# Computational Notes on a Nanobody Against Fungal Cytochrome c Oxidase Subunit 12

## The starting design

The target is cytochrome c oxidase subunit 12 from fungi, a small mitochondrial protein belonging to the last enzyme complex of the respiratory chain. The binder is a nanobody of 116 residues. No binder described here has been made or tested: every structure and every effect on binding is a computed prediction. Residues are numbered sequentially along each chain as shown, not by an antibody numbering scheme.

Target sequence: MADQENSPLHTVGFDARFPQQNQTKHCWQSYVDYHKCVNMKGEDFAPCKVFWKTYNALCPLDWIEKWDDQREKGIFAGDINSD

Starting binder sequence: EVQLQASGGGLVQAGGSLRLSCAASRSIYFLRRMGWYRQAPGKQRELVASIRLYDRTKYPDSVKGRFAISRDNAENTVYLQMNSLKPEDTAVYYCNTKTMTFREFWGQGTQVTVSS

The predicted pose of the binder on its target:
């Protein structure tokens, strides 16, 4: 179970004005960091898994699937390579 | 990096069922995709079932409704339940995985033979 610290603004039902903004950035950054990490160190490099756990906790599934498909097609916008 | 061991093939009469298993040497929870392919003599290898993260599945029309893929993350094993088997399902069945960096790894084939 991921025991990630959630912003009270994200998890509090009565204040939806800020539910996603910092967590959206955190989701995106963690997704990018995971794939940079595995591209550099390999998929078996255990320290990369912290980023995987983070983005899986924060990102909507539909976003993850879209980004995974984009990476497979070579059209993902995020900078996951040093080039 | 990922070793896959397929088992469960055999000879079965038309209309029968078989369950294939594919055990992985590492956690399947972090893999992008696990799948089953088959290849009959003289034919190209074709996808039979795939399962993605969060149990999203895909099947070609030729097996939809008859085959079901599932996984057991605790046992690092993926299963293919094959029902209502037909002679045309006769093939060598291979399990396969695609990692988050899109590298593919294949298991040994297991023969499925469906007699009329």
């Amino acid at each position: 179970m991921a025991d990630q610290e959630n912003s009270p603004l994200h998890t509090v039902g009565f204040d939806a004005r800020f539910p996603q903004q910092n967590q959206t950035k955190h989701c995106w950054q963690s997704y990018v960091d995971y794939h940079k990490c595995v591209n550099m160190k390999g998929e078996d490099f255990a320290p990369c898994k912290v980023f995987w756990k983070t983005y899986n906790a924060l990102c909507p599934l539909d976003w993850i699937e879209k980004w995974d498909d984009q990476r497979e097609k070579g059209i993902f916008a995020g900078d996951i390579n040093s080039d | 990096e990922v070793q896959l061991q397929a088992s469960g093939g055999g000879l079965v009469q038309a209309g029968g069922s078989l369950r294939l298993s594919c055990a992985a040497s590492r956690s399947i929870y972090f893999l992008r995709r696990m799948g089953w392919y088959r290849q009959a003599p003289g034919k190209q290898r074709e996808l039979v079932a795939s399962i993605r993260l969060y149990d999203r599945t895909k099947y070609p029309d030729s097996v939809k409704g008859r085959f079901a893929i599932s996984r057991d993350n605790a046992e690092n094993t993926v299963y293919l339940q094959m029902n209502s088997l037909k002679p045309e399902d006769t093939a060598v069945y291979y399990c396969n995985t695609k990692t988050m960096t899109f590298r593919e790894f294949w298991g040994q084939g297991t023969q499925v033979t469906v007699s009329s």

The modelled site on the target is mostly helical and rich in acid. D62, E65, D68, D69 and E72 lie in helices, E43 and D44 in a loop. Among them sit the greasier W52 and L61 and the basic K49 and R71.

The binder meets this surface with all three of its variable loops (CDRs). In CDR1, R26 forms a salt bridge with D44, Y29 and F30 pack against W52, F30 also reaches K49, and R32 pairs with D69 and E72 while sitting near the like-charged R71. In CDR2, R52 pairs with D69, Y54 hydrogen-bonds to N56 and rests on L61, and R56 lies against L61 and E65. In CDR3, K98 pairs with E72, T99 and T101 hydrogen-bond to E43, the backbone of M100 bonds to E43 and R71, and F102 packs against R71 and E72.

This design is the first baseline. Each candidate below is compared with the baseline of its moment, and its edits are kept only if it replaces that baseline.

## R56K

The edit swaps one basic residue for another in CDR2. In the baseline, binder R56 packs against target L61 and E65.

Predicted binding is unchanged, and the baseline stays. K56 still lies against E65 but no longer touches L61. Lysine keeps the positive charge, which probably suits this acidic stretch about as well.

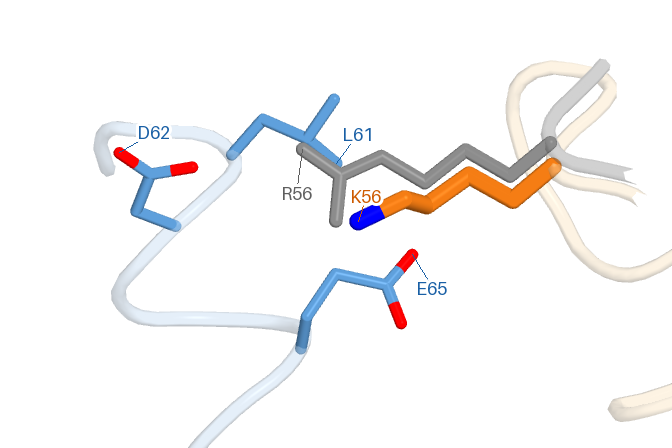
Close-up of R56K, with the old side chain in gray, the new one in orange and target residues L61, D62 and E65 in blue. The close-ups each come from a single predicted structure, whose polar contacts are dashed; the discussion ignores those that don't recur across predictions.

## R32Y/R52Y/Y54F/M100K

Four edits arrive together. R32 holds salt bridges with D69 and E72, and R52 holds one with D69. Y54 bonds to N56 and packs on L61; M100 bonds through its backbone to E43 and R71. The candidate removes two arginines, takes the hydroxyl off Y54 and puts a lysine in CDR3.

The calculation disfavors this candidate, so none of the four is carried forward. The model does not settle on a reliable placement for the new side chains, so no new contacts can be read. Losing two positive charges opposite acidic residues is a plausible cause, but the edits cannot be separated.

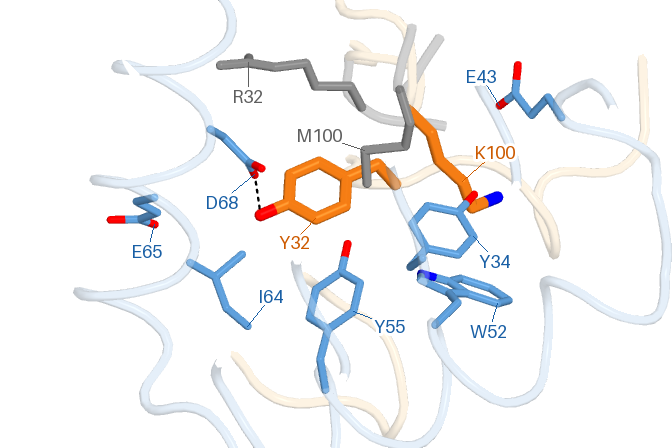
Close-up of M100K and R32Y, with target residues including E43, W52, E65 and D68.

## R32K/F102Y

Here R32, paired with D69 and E72, becomes the other long basic residue, while F102, packed against R71 and E72, gains a hydroxyl. Both edits are conservative on paper.

Computed binding goes down, and the baseline stands. Again the predicted pose is too uncertain to show what K32 or Y102 touches. Charge is preserved at position 32, so loss of charge cannot be the explanation; which edit does the harm remains open.

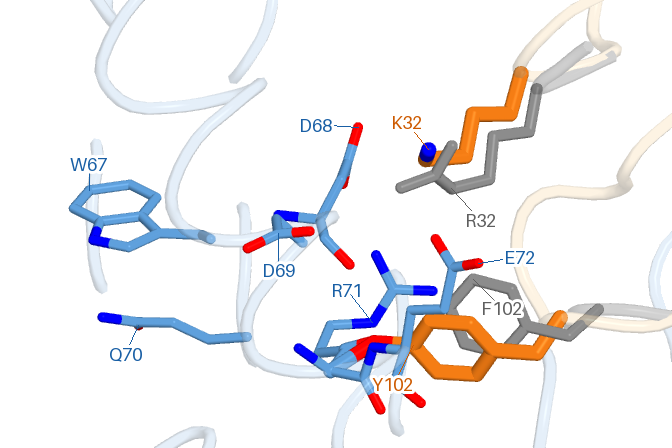
Close-up of F102Y and R32K, with target residues including D68, D69, R71 and E72.

## Y29M/L53N/T99Y/F102W

This candidate touches all three loops. Y29 packs on W52, L53 only grazes W52 and N56, T99 bonds to and packs on E43, and F102 packs on R71 and E72. The edits replace an aromatic with a flexible methionine, a greasy residue with a polar one, a small threonine with a bulky tyrosine, and one aromatic with a larger one.

The modelled interaction gets weaker, and all four edits are dropped. No dependable arrangement emerges for the new residues. The added bulk at 99 and 102 may fit poorly, but nothing here isolates it.

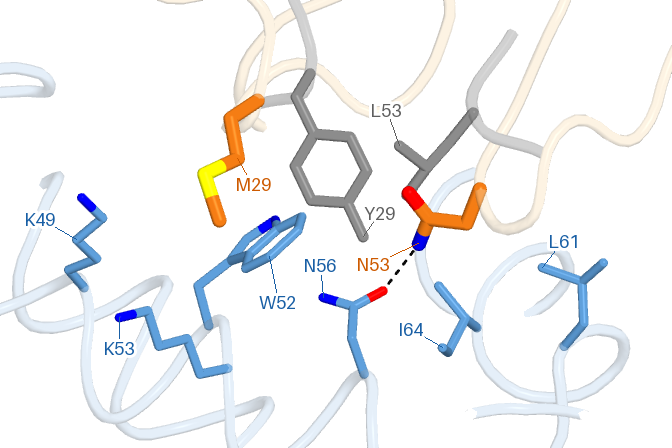
Close-up of L53N and Y29M, with target residues including K49, W52, N56 and L61.

## M34L

M34 belongs to CDR1 but makes no steady contact with the target. The edit exchanges it for leucine, another uncharged, hydrophobic residue of similar size.

The effect on predicted affinity is neutral, and the baseline is kept. L34 makes no steady target contact either, which fits so mild a change away from the interface.

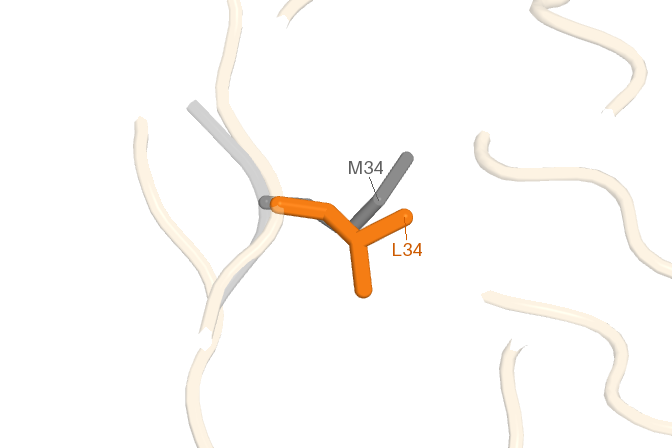
Close-up of M34L, where no target residue is close enough to be drawn.

## R52N

In the baseline, R52 forms a salt bridge with target D69. Asparagine is shorter and carries no charge, so this edit tests the arginine on its own.

Computed binding holds level, without a gain that would replace the baseline. N52 hydrogen-bonds to E65 instead, and the neighboring Y54 now also packs on I64. These new contacts may make up for the lost salt bridge.

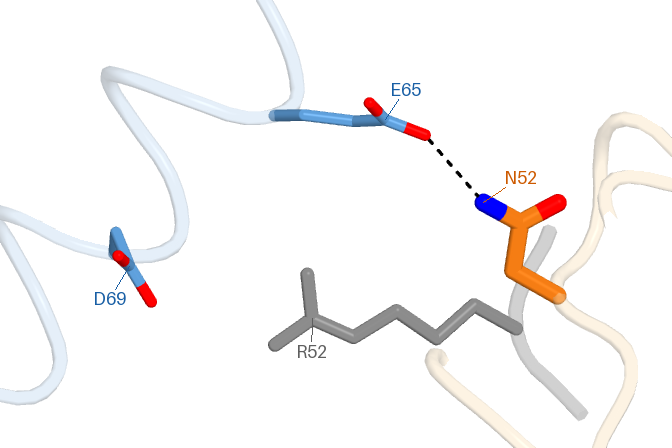
Close-up of R52N, with target residues E65 and D69.

## R26S

R26, at the start of CDR1, forms a salt bridge with target D44. Serine takes away both the length and the charge.

No meaningful change is predicted, and the baseline remains. S26 has no steady contact with the target. The likely reading is that the bridge to D44 adds little to the calculated binding, despite its suitable charge.

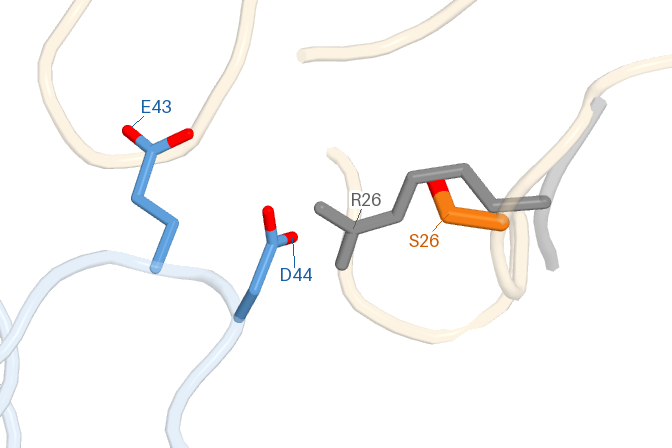
Close-up of R26S, with target residues E43 and D44.

## Y29I/F30Y

Two neighbors in CDR1 change together. Y29 packs on W52 and becomes a branched, greasy isoleucine; F30 packs on K49 and W52 and becomes tyrosine, keeping its ring and gaining a hydroxyl.

Predicted binding is improved, and the candidate becomes the new baseline, carrying I29 and Y30. I29 still packs on W52, and Y30 still covers K49 and W52. The contacts are the same in kind, so they do not explain the gain, nor do they show which edit supplies it.

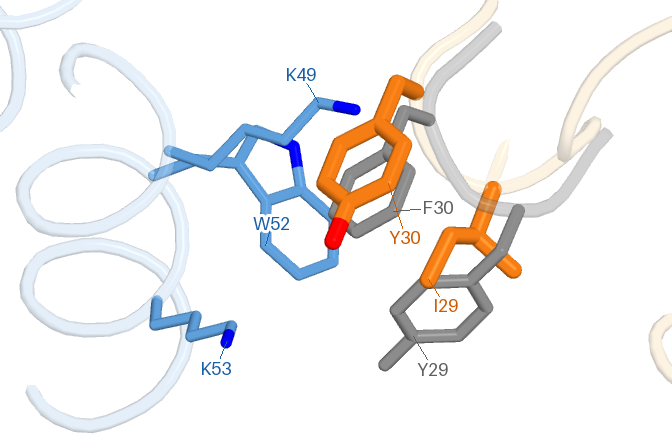
Close-up of F30Y and Y29I, with target residues K49, W52 and K53.

## R26Q/R56H

In this baseline, R26 pairs with D44, while R56 forms a salt bridge with D62 and packs on E65. The candidate replaces R26 with a polar, uncharged glutamine and R56 with a shorter histidine.

The calculation sees no real difference, and neither edit is adopted. Q26 keeps a hydrogen bond to D44, while H56 has only a marginal contact with E65. As a pair, the edits appear tolerated, which suggests that neither arginine is indispensable here.

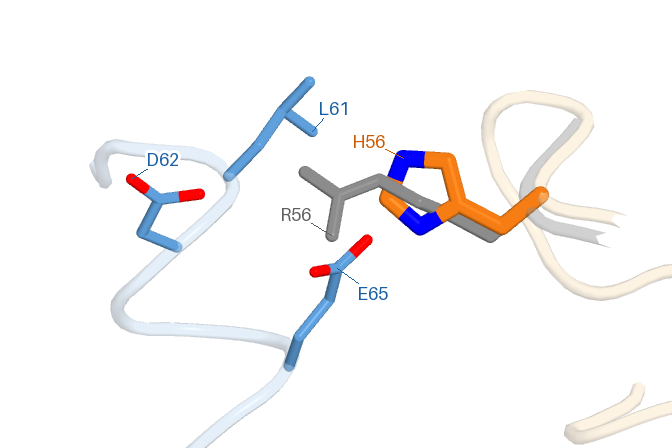
Close-up of R56H, with target residues L61, D62 and E65.

## R32L/M34L/L53N/T57L

R32 now packs on D68 and forms salt bridges with D69 and E72. L53 grazes N56 and E65, while M34 and T57 have no steady target contact. The candidate replaces the arginine with greasy leucine, makes position 53 polar and puts leucine at 34 and 57.

This combination is expected to enhance affinity, and all four edits enter the baseline. L32 keeps its packing on D68 but gives up both salt bridges; N53 touches L61 and E65 only lightly, and L34 and L57 stay out of contact. The listed contacts do not account for the gain. M34L was neutral alone on an earlier baseline, so it is an unlikely sole cause, but the others are not separated.

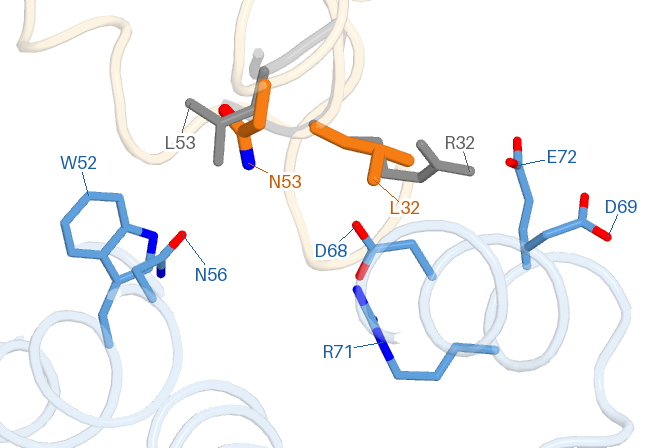
Close-up of R32L and L53N, with target residues including D68, D69, R71 and E72.

## R56W

R56 packs on L61 and E65 and forms salt bridges with D62 and E65. Tryptophan swaps that charge for a large aromatic surface.

Predicted affinity stays where it was, and R56 is retained. W56 packs on E65 only. Elsewhere, R52 gains a salt bridge with E65 and T101 a contact with V38, which may offset the lost charge pairing.

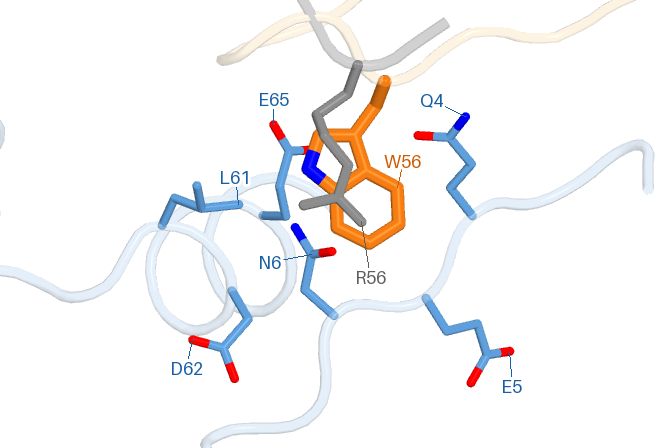
Close-up of R56W, with target residues including L61, D62 and E65.

## Y30T/M100S

Y30 packs on K49 and W52. M100 packs on H35, and its backbone bonds to R71. Both edits bring in small, polar side chains.

Predicted binding is reduced, so Y30 and M100 stay. T30 keeps W52 but loses K49; S100 keeps the backbone bond but loses H35. R33 also loses its salt bridge with E72. The smaller side chains probably cover less of the target, though the share of each edit is unknown.

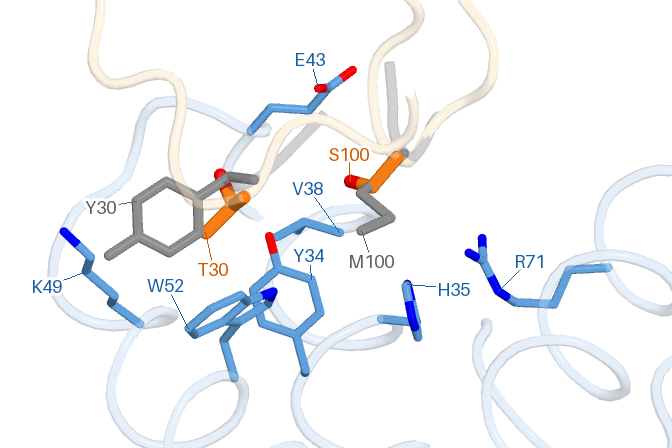
Close-up of M100S and Y30T, with target residues including H35, K49, W52 and R71.

## L32A/T101I

L32 packs on D68. T101 packs on E43 and hydrogen-bonds to it through both side chain and backbone. Alanine shortens the first residue; isoleucine makes the second wholly greasy.

The computed interaction weakens greatly, and the baseline is unchanged. A32 has no steady contact, and I101 still packs on E43 but has lost both kinds of hydrogen bond. Y54 gains packing on W52, evidently not enough to compensate. An isoleucine side chain cannot hydrogen-bond to an acid, a likely part of the loss, but the two edits are not tested apart.

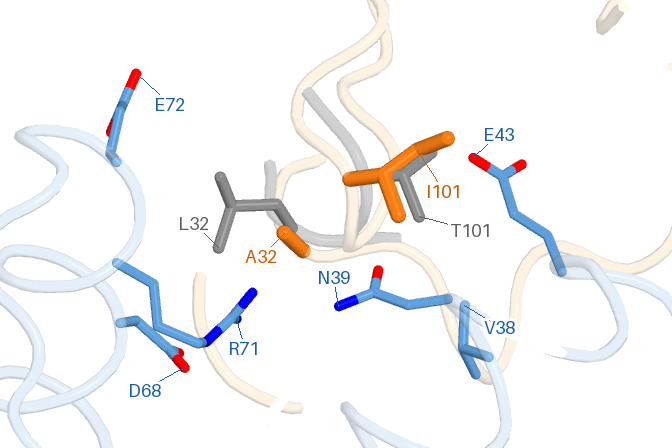
Close-up of T101I and L32A, with target residues including E43, D68, R71 and E72.

## I29L/L32N/R33H/Y54R

I29 packs on W52, L32 on D68, and R33 forms a salt bridge with E72. The Y54 side chain bonds to the backbone of N56 and packs on N56 and L61. The edits reshape one greasy residue, make another polar, replace an arginine with histidine and add an arginine at 54.

The candidate is expected to reduce affinity, and the baseline holds. L29 still packs on W52, but N32 only skims D68 and H33 makes no steady contact. R54 bonds to the backbone of N56 and C59 and packs on L61, while N53 gains I64. The lost R33–E72 charge pair is a reasonable suspect, not a proven one.

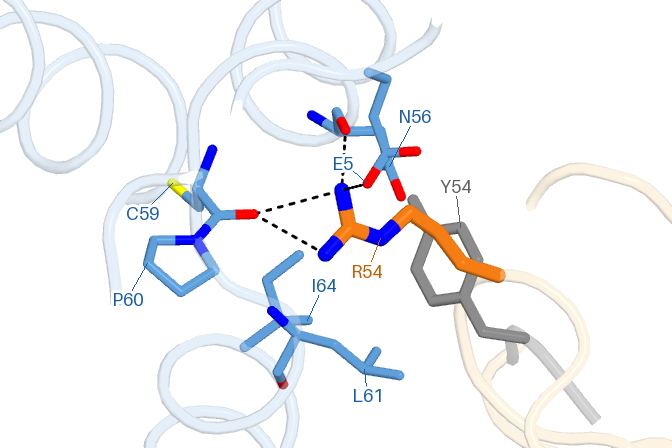
Close-up of Y54R, with target residues including N56, C59, L61 and I64.

## T101S/F102I

T101 bonds to E43 through side chain and backbone and packs on it. F102 packs on R71 and E72. Serine keeps the hydroxyl at 101; isoleucine keeps a greasy side chain at 102 but loses the ring.

The calculation disfavors the pair, and neither edit is kept. S101 retains its E43 contacts and adds a bond to N39, while I102 still packs on R71 and E72. L32 gains E72, R52 a salt bridge with E72, and Y54 gains I64, but I29 loses W52. That loss may matter; otherwise the contacts leave the decline unexplained.

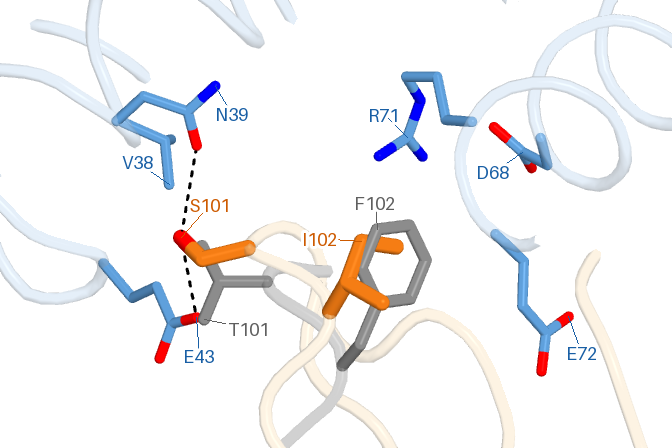
Close-up of T101S and F102I, with target residues including N39, E43, R71 and E72.

## Y54T

The side chain of Y54 bonds to the backbone of N56 and packs on N56 and L61. This single edit replaces it with the much smaller threonine, which keeps a hydroxyl but no ring.

Computed binding goes up, and T54 joins the baseline. T54 packs on L61, I64 and E65 and hydrogen-bonds to E65, while R52 also comes to pack on E65. Threonine's mix of polar and greasy character probably suits this spot, where an acid sits beside hydrophobic residues.

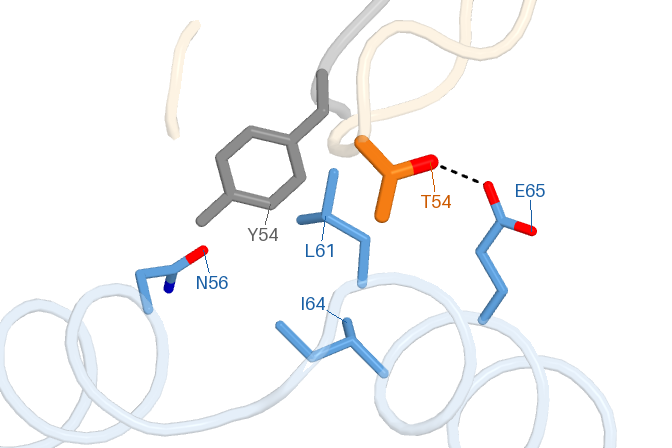
Close-up of Y54T, with target residues N56, L61, I64 and E65.

## The final design

The last baseline is the best design overall. It carries Y29I, F30Y, R32L, M34L, L53N, Y54T and T57L, and its predicted binding is far stronger than that of the start.

Final binder sequence: EVQLQASGGGLVQAGGSLRLSCAASRSIIYLLRLGWYRQAPGKQRELVASIRNTDRLKYPDSVKGRFAISRDNAENTVYLQMNSLKPEDTAVYYCNTKTMTFREFWGQGTQVTVSS

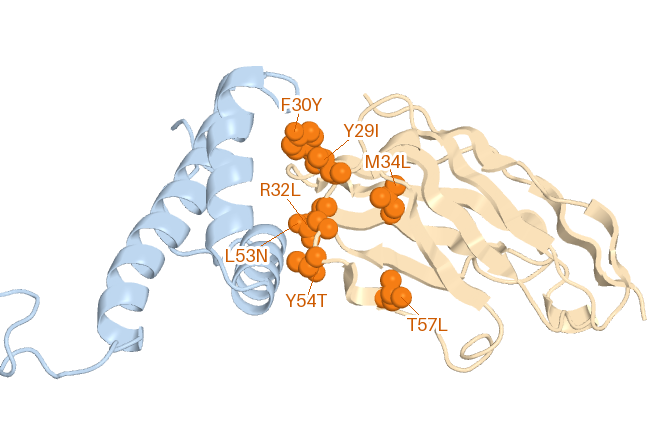
The whole final complex, with the target in pale blue, the binder in pale orange and the side chains that differ from the start as orange spheres.

## What this target wants from a binder

The predictions favor a binder that combines greasy and aromatic contacts with well-placed polar and basic groups. In CDR1, I29 and Y30 cover W52, with Y30 also reaching K49. Leucine at 32 rests on D68; the candidates with tyrosine, lysine, alanine or asparagine there all fare worse, though always alongside other edits. R33 pairs with E72 and looks worth keeping.

In CDR2, the clearest lesson is position 54, where threonine alone brings a gain by meeting L61, I64 and E65. Basic residues at 52 and 56 match the acids around them, yet N52 and several replacements at 56 are tolerated. R26 is similarly replaceable. Positive charge suits this surface, but not every salt bridge earns its place.

In CDR3, the predictions favor keeping T99 and T101 against E43, M100 near H35 and R71, and F102 on R71 and E72. Every candidate that alters these residues is predicted to bind less well, but always with several edits at once, so the advice is cautious. The things to avoid are a purely greasy side chain at 101, small replacements at 30 and 100 together, and large bundles of changes across contacts that already work.